# Side-chain requirements of a minibinder against an NlpC/P60 domain-containing protein

The target is an NlpC/P60 domain-containing protein from Neptunomonas, possibly a single domain of it.

Target sequence: MKYRVIYWVLLISLLAGCSSKGSRPPVAVSAWPAAPFSGFYTQWRGTPYLLGGSSKQGVDCSAFVQHAYRDVLSRSIPRTTLMLSQTGESVAFGAWQVGDLIFFKTGRKQRHVGVYVGDGNFMHASTSVGVTVTPLTNPYWKTRYWMAKRY

Starting minibinder sequence: MLTEEELDRYDEFENAVGRHAASDDVVTVEDLDAAVDAVVDGLPPEQRVLFVRFWLEDARANARREPDDPWLRRNARHWARRLAELRREARR

Backbone model:
């Protein structure tokens, strides 16, 4: 798919010569979880955030992670972000594997958690947009990074 | 020493940062710094120093975690300069 787009862009740039801005195709890049989370994400994406929520009518960050682990990995994990952050095996920065939990400091008392889903992306229930996939290179999330755990 | 109420107010301001930074327009550390500065400028003067102190603590921890990342070093330097500026303003 991308190599066919690159091929056409190269042909156009030889004819146009200098228009780098106009030669880039409009490619919609959507971040999507790697297997085994891709099907689960199809069902949950866009679910609104609700503090204390645990359903598709509204879910908080740690309840969403619990659902992902139960439904995809057949595993039970603790309900709260705090308990999740205190257990599991520590994972070094950048050594993430699909399924690892990624934690963030979103305040002095507030923490956030998501699931690493490959290609530098994490899947989480965002307070602003609901269940989504976000790159770890996003400036806000990069500066709020706290730690990672493997269960 | 901060009370629970003061910590809750701080977290409300950090929530405002998160809302600003969720914009697709925040793609660089400079975009993020501008979004956070907007929140800081809206704080009561007595709270600006405190907020930037905590923000700088996190920025320095990030730079220690990834010492080869010039983006995180620039972020920490930005907030160190901003803190010094705010302290001078508070003494006026």
């Amino acid at each position: 798919m991308k190599y066919r787009v690159i091929y056409w862009v190269l042909l156009i740039s030889l004819l146009a010569g200098c228009s780098s801005k106009g030669s880039r195709p409009p490619v919609a890049v959507s971040a999507w979880p790697a297997a085994p989370f891709s099907g689960f994400y199809t069902q949950w994406r866009g679910t609104p955030y609700l503090l204390g929520g645990s359903s598709k009518q509204g879910v908080d960050c740690s309840a969403f992670v619990q659902h992902a682990y139960r439904d995809v990995l057949s595993r039970s994990i603790p309900r709260t972000t705090l308990m999740l952050s205190q257990t599991g095996e520590s994972v070094a920065f950048g050594a993430w594997q699909v399924g690892d939990l990624i934690f963030f400091k979103t305040g002095r008392k507030q923490r956030h958690v998501g699931v690493y889903v490959g290609d530098g992306n994490f899947m989480h229930a965002s307070t602003s947009v609901g269940v989504t996939v976000t790159p770890l290179t996003n400036p806000y999330w990069k500066t709020r990074y706290w730690m990672a755990k493997r269960y | 020493m901060l009370t629970e109420e003061e910590l809750d107010r701080y977290d409300e301001f950090e929530n405002a940062v998160g809302r600003h930074a969720a914009s697709d327009d925040v793609v660089t550390v400079e975009d993020l710094d501008a979004a956070v500065d907007a929140v800081v400028d809206g704080l009561p003067p007595e709270q600006r120093v405190l907020f930037v102190r905590f923000w700088l603590e996190d920025a320095r921890a990030n730079a220690r975690r990834e010492p080869d990342d010039p983006w995180l070093r620039r972020n920490a330097r930005h907030w160190a300069r901003r803190l010094a500026e705010l302290r001078r303003e508070a003494r006026r």

All structures and binding effects here are model predictions, and experiments might show something different.

## Helix 4 and the surface around target K142

The first step mutates L to F at position 72, in helix 4 of the binder, and predicted affinity is higher. Both side chains rest against target K142, but an aromatic ring may offer a broader surface to the lysine's hydrocarbon stem. The binder also shifts, gaining a salt bridge from its D11 to target R108 and losing one from its E4 to target K109, among other changes, so the benefit need not be local. This variant becomes the current lead.

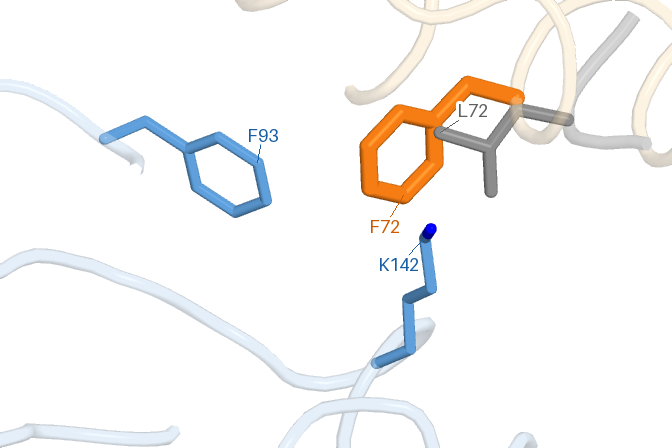
L to F at binder position 72 beside target F93 and K142, with the old side chain in gray, the new one in orange and target residues in blue. The close-ups each come from a single predicted structure, whose polar contacts are dashed; some don't hold up in repeat predictions, and the text doesn't count them.

Next door in helix 4, the mutation of W to Q at position 71 makes predicted binding much weaker. The tryptophan lies across target P139, K142 and T143, whereas glutamine only grazes K142, and the binder changes position. This patch appears to need a broad nonpolar face, which a flexible amide cannot supply. The current lead keeps W71.

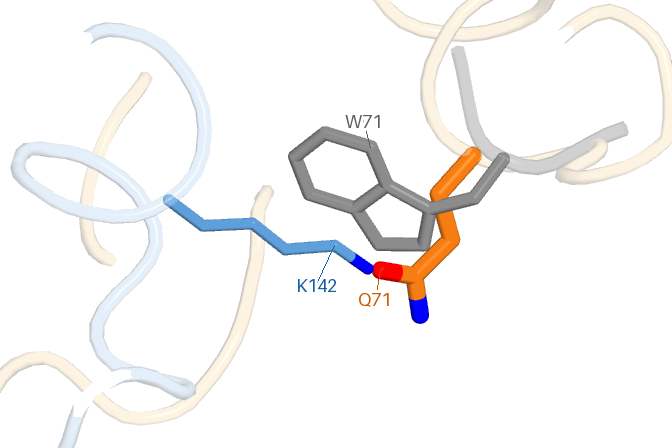
W to Q at position 71 near target K142, with the old binder superimposed on the new pose.

The following step combines G to F at position 18 in helix 1 with two loop mutations, D to F at position 24 and E to M at position 66. Predicted affinity is essentially unchanged. Binder F18 sits against target Y140 and W141, where glycine hardly reaches Y140. Position 24 trades a marginal contact with target V129 for one with R24, and position 66 stays against target F93. The added aromatic contact brings no net benefit in this combination, and the mutations are set aside.

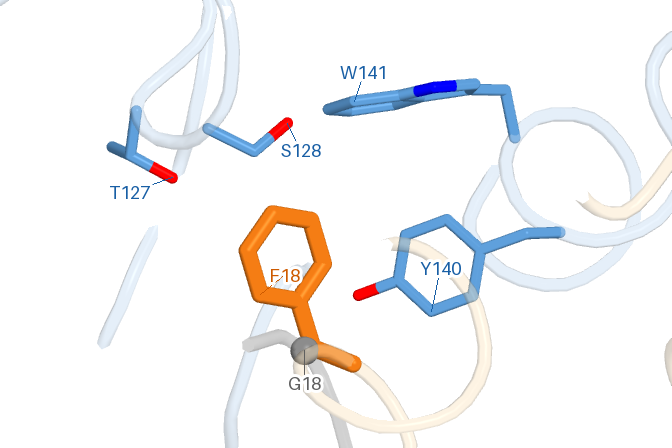
G to F at position 18, with target T127, S128, Y140 and W141.

With D to E at position 69, in the loop before helix 4, the modelled interaction gets much weaker. Glutamate preserves the salt bridge to target K142 and adds packing against it, so the local contacts do not explain the loss. The binder does move, and its R65 loses a hydrogen bond to the backbone of target Y145. Possibly the extra methylene can be accommodated only by displacing the binder. D69 stays.

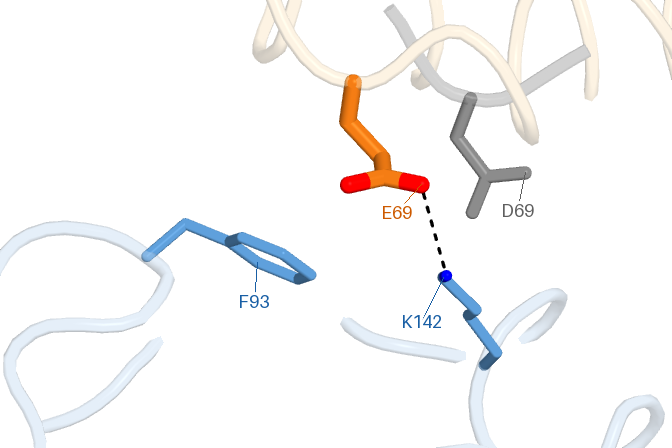
D to E at position 69, with target F93 and K142.

## Helix 1 and the target loops

Mutating L to M at position 7, early in helix 1, leaves predicted binding about the same. Either residue leans on target R108, which suggests that both nonpolar chains suit the arginine's stem. A shift in pose and a salt bridge between binder D8 and target K109 bring no evident advantage, and the current lead retains leucine.

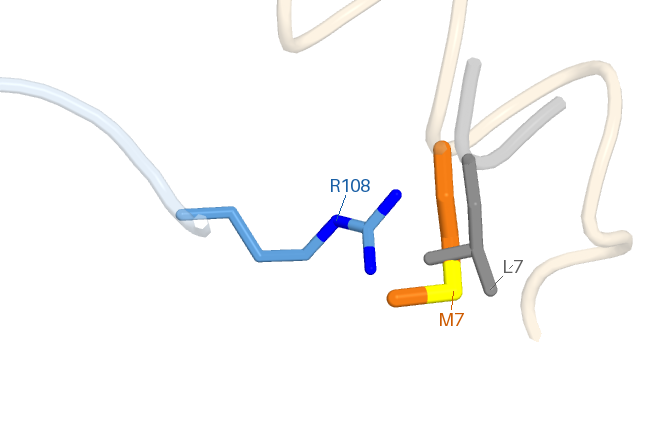
L to M at position 7, beside target R108.

The next step joins G to H at position 18 in helix 1, D to N at position 25 in the following loop, and N to Y at position 75 in helix 4. The predicted effect is positive. Where glycine offered almost nothing, binder H18 nestles against target T106, Y140 and W141 and hydrogen bonds to T127 and Y140. Binder Y75 turns a glancing contact with target T143 into proper packing. Meanwhile position 25 gives up its faint contact with target R24, and binder E14 loses its salt bridge to target R144. A ring with polar nitrogens plausibly suits the mixed aromatic and hydroxyl surroundings of position 18, but its contribution cannot be separated from the others. All three mutations enter the current lead.

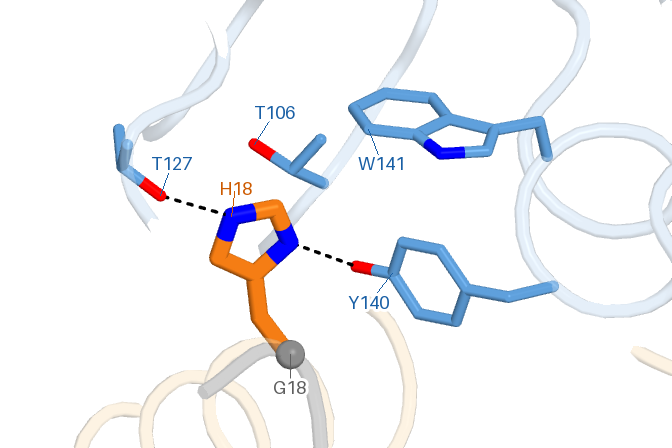
G to H at position 18, with target T106, T127, Y140 and W141.

Predicted affinity is far lower after E to S at position 14 and A to L at position 21, both in helix 1, are combined with F to E at position 72 in helix 4. The variant cannot be placed reliably on the target, so only the former contacts offer clues. Binder E14 lies against target G107 and R108 and hydrogen bonds to the R108 backbone, which serine may be too short to reach. Leucine may crowd target Y140 where alanine fits, and glutamate removes the ring that covers target K142. Any of these could be responsible, and none is kept.

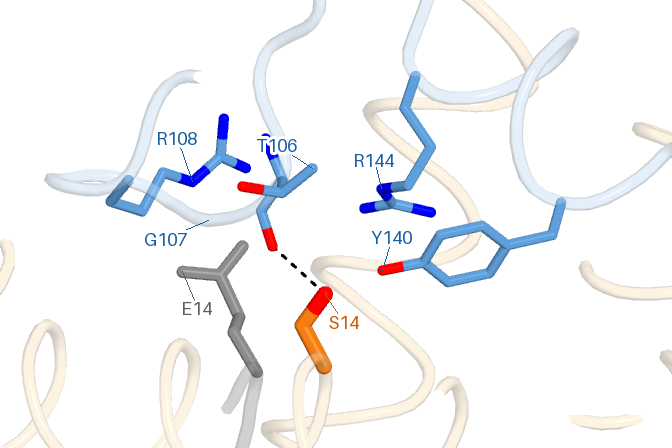
E to S at position 14, with target T106, G107, R108, Y140 and R144.

Another step makes A to L at position 22 in helix 1, W to A at position 55 in helix 3, and E to D at position 66 in the loop beyond it. The predicted effect is strongly negative, and again no trustworthy arrangement emerges. In the current lead, binder A22 sits against target Y140 and W141 while its backbone hydrogen bonds to target S128, a close approach that leucine might obstruct. The other mutations shorten side chains that touch target R144 and F93, respectively. The cause remains unresolved, and the current lead stands.

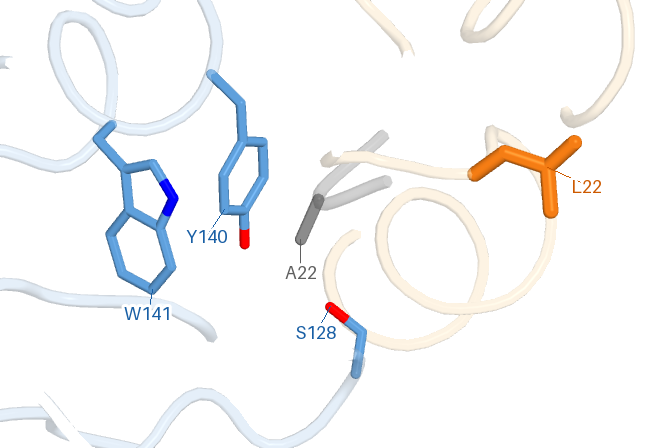
A to L at position 22 near target S128, Y140 and W141, with the variant superimposed on the earlier design's pose.

For D to E at position 11, in helix 1, the predicted effect is neutral. Both acids form a salt bridge with target R108. The longer one also reaches target K109, and binder D8 gains its own bridge to R108. This target loop seems to accept either length of acid without rewarding the added contacts, and D11 remains.

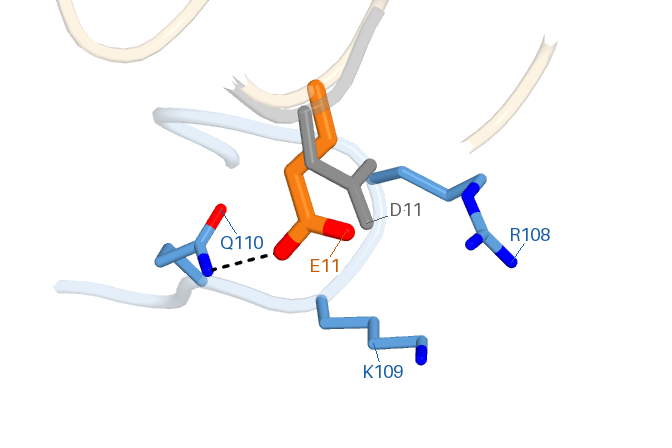
D to E at position 11, with target R108, K109 and Q110.

## The start of helix 4 and its adjoining loop

The mutation of W to F at position 71, in helix 4, makes the modelled interaction stronger. Phenylalanine covers the same target residues as tryptophan: P139, K142 and T143. Elsewhere, binder F72 now also meets target T143, while binder W55 leaves target R144. Taken with the glutamine result, this suggests that the site favors an aromatic face, and that the smaller ring lets helix 4 settle more snugly. F71 is carried into the current lead.

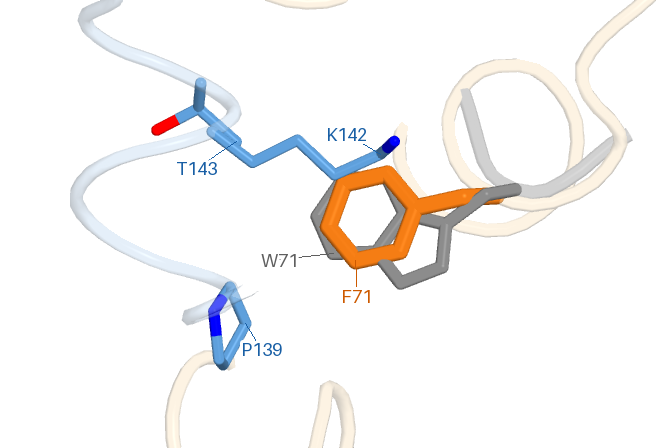
W to F at position 71 near target P139, K142 and T143, with the old binder superimposed on the new pose.

In the adjoining loop, D to Q at position 69 gives weaker predicted binding. The neutral amide gives up the salt bridge to target K142 and lies against target F93 instead. As the binder shifts, it gains contacts with target R24, but its H18, F71 and F72 lose their packing with target T106, P139 and T143, respectively. Since glutamate also fares poorly despite keeping the charge, the short reach of aspartate probably matters here. D69 is retained.

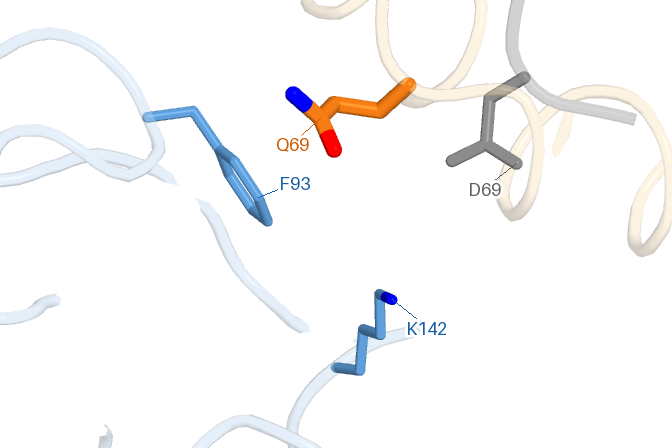
D to Q at position 69, with target F93 and K142.

## Polar positions along helices 1, 2 and 3

Predicted affinity holds steady with D to M at position 41, in helix 2. Neither residue makes a persistent contact with the target, which probably explains why exchanging a charge for a nonpolar chain matters so little. The mutation is not adopted.

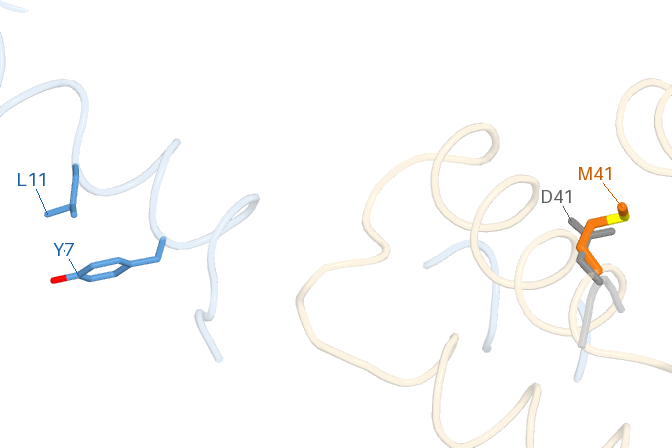
D to M at binder position 41, with target Y7 and L11.

In helix 3, D to E at position 58 leaves the modelled interaction about as strong as before. The salt bridge to target R144 survives the longer side chain. Unlike position 69, this site appears to accommodate either acid, perhaps because the arginine can adjust. The current lead keeps D58.

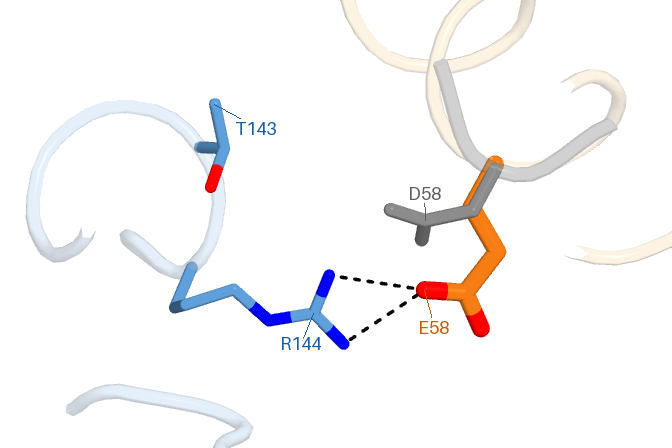
D to E at position 58, with target T143 and R144.

The mutation of N to H at position 15, in helix 1, has no appreciable predicted effect. Asparagine only brushes target Q110, whereas histidine rests against it and forms a hydrogen bond. The new bond may do little more than replace one with water, and N15 stays.

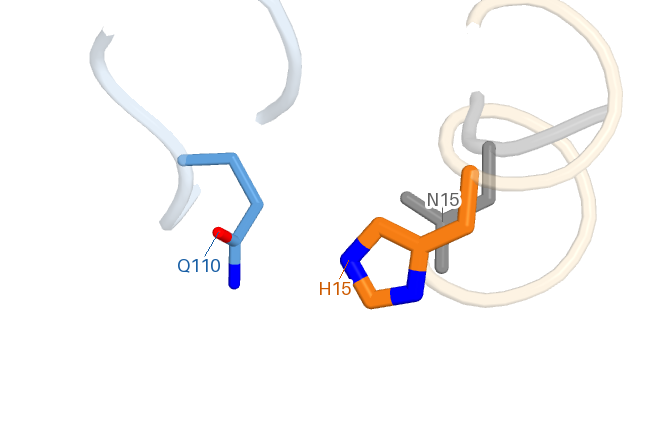
N to H at position 15, beside target Q110.

A combined step makes H to F at position 18 in helix 1, V to T at position 27 in the following loop, and F to W at position 71 in helix 4. Predicted binding is much weaker. Binder F18 still touches target T127, Y140 and W141, but lacks the histidine's hydrogen bonds and its contact with target T106. Position 27 remains at the fringe of target P139. Binder W71 covers the same patch as F71, although binder F72 loses target T143. Restoring tryptophan undoes an earlier gain, and the missing hydrogen bonds plausibly add to the cost, but the individual shares are unknown. The current lead is unchanged.

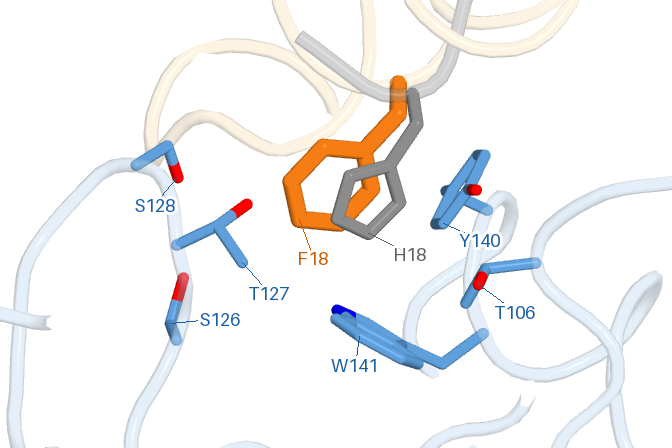
H to F at position 18, with target T106, S126, T127, S128, Y140 and W141.

After N to D at position 62, in helix 3, predicted affinity is much the same. Asparagine hydrogen bonds to the backbone of target T143, while aspartate, which lacks the amide donor, scarcely reaches that residue. Binder F72 also loses its contact with T143, so neither interaction seems essential, and that contact alone is unlikely to explain the advantage of F71. N62 is kept.

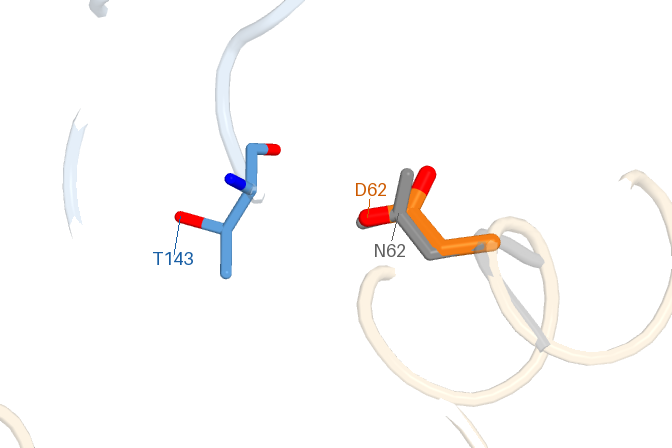
N to D at position 62 near target T143, with the old binder superimposed on the new pose.

## The interface as a whole

The best design overall carries G to H at position 18, D to N at position 25, W to F at position 71, L to F at position 72 and N to Y at position 75. Its predicted binding is much stronger than that of the starting design, and its interface is modelled with confidence.

Final minibinder sequence: MLTEEELDRYDEFENAVHRHAASDNVVTVEDLDAAVDAVVDGLPPEQRVLFVRFWLEDARANARREPDDPFFRRYARHWARRLAELRREARR

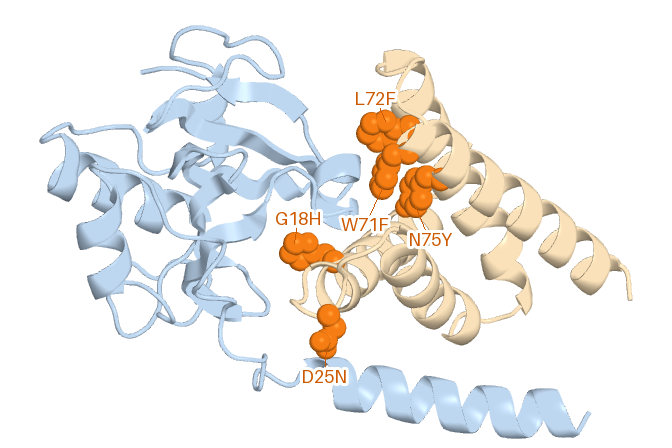
The whole final complex, with the target in pale blue, the binder in pale orange and the side chains that differ from the start as orange spheres.

The predictions favor a binder that covers target P139, K142 and T143 with aromatic rings. Phenylalanine at binder positions 71 and 72 has the clearest support, since each is tested alone. Beside them, aspartate at position 69 is the preferred partner for target K142. Histidine at position 18, which combines ring packing with hydrogen bonds around target T127, Y140 and W141, is favored as part of a group that includes tyrosine at position 75.

The modelled interface also uses acids at binder positions 11 and 58, facing target R108 and R144, and either aspartate or glutamate serves. Binder E14 holds the backbone of target R108, and the small alanines at positions 21 and 22 lie against target Y140.

The predictions argue against glutamine at position 71 and against lengthening position 69 to glutamate or glutamine. With less certainty, because the mutations come in groups, they also disfavor enlarging positions 21 and 22, shortening positions 14 and 55, placing an acid at position 72 and exchanging H18 for a nonpolar ring. The substitutions tried at positions 7, 15, 41 and 62 offer no predicted gain, even where they add a contact.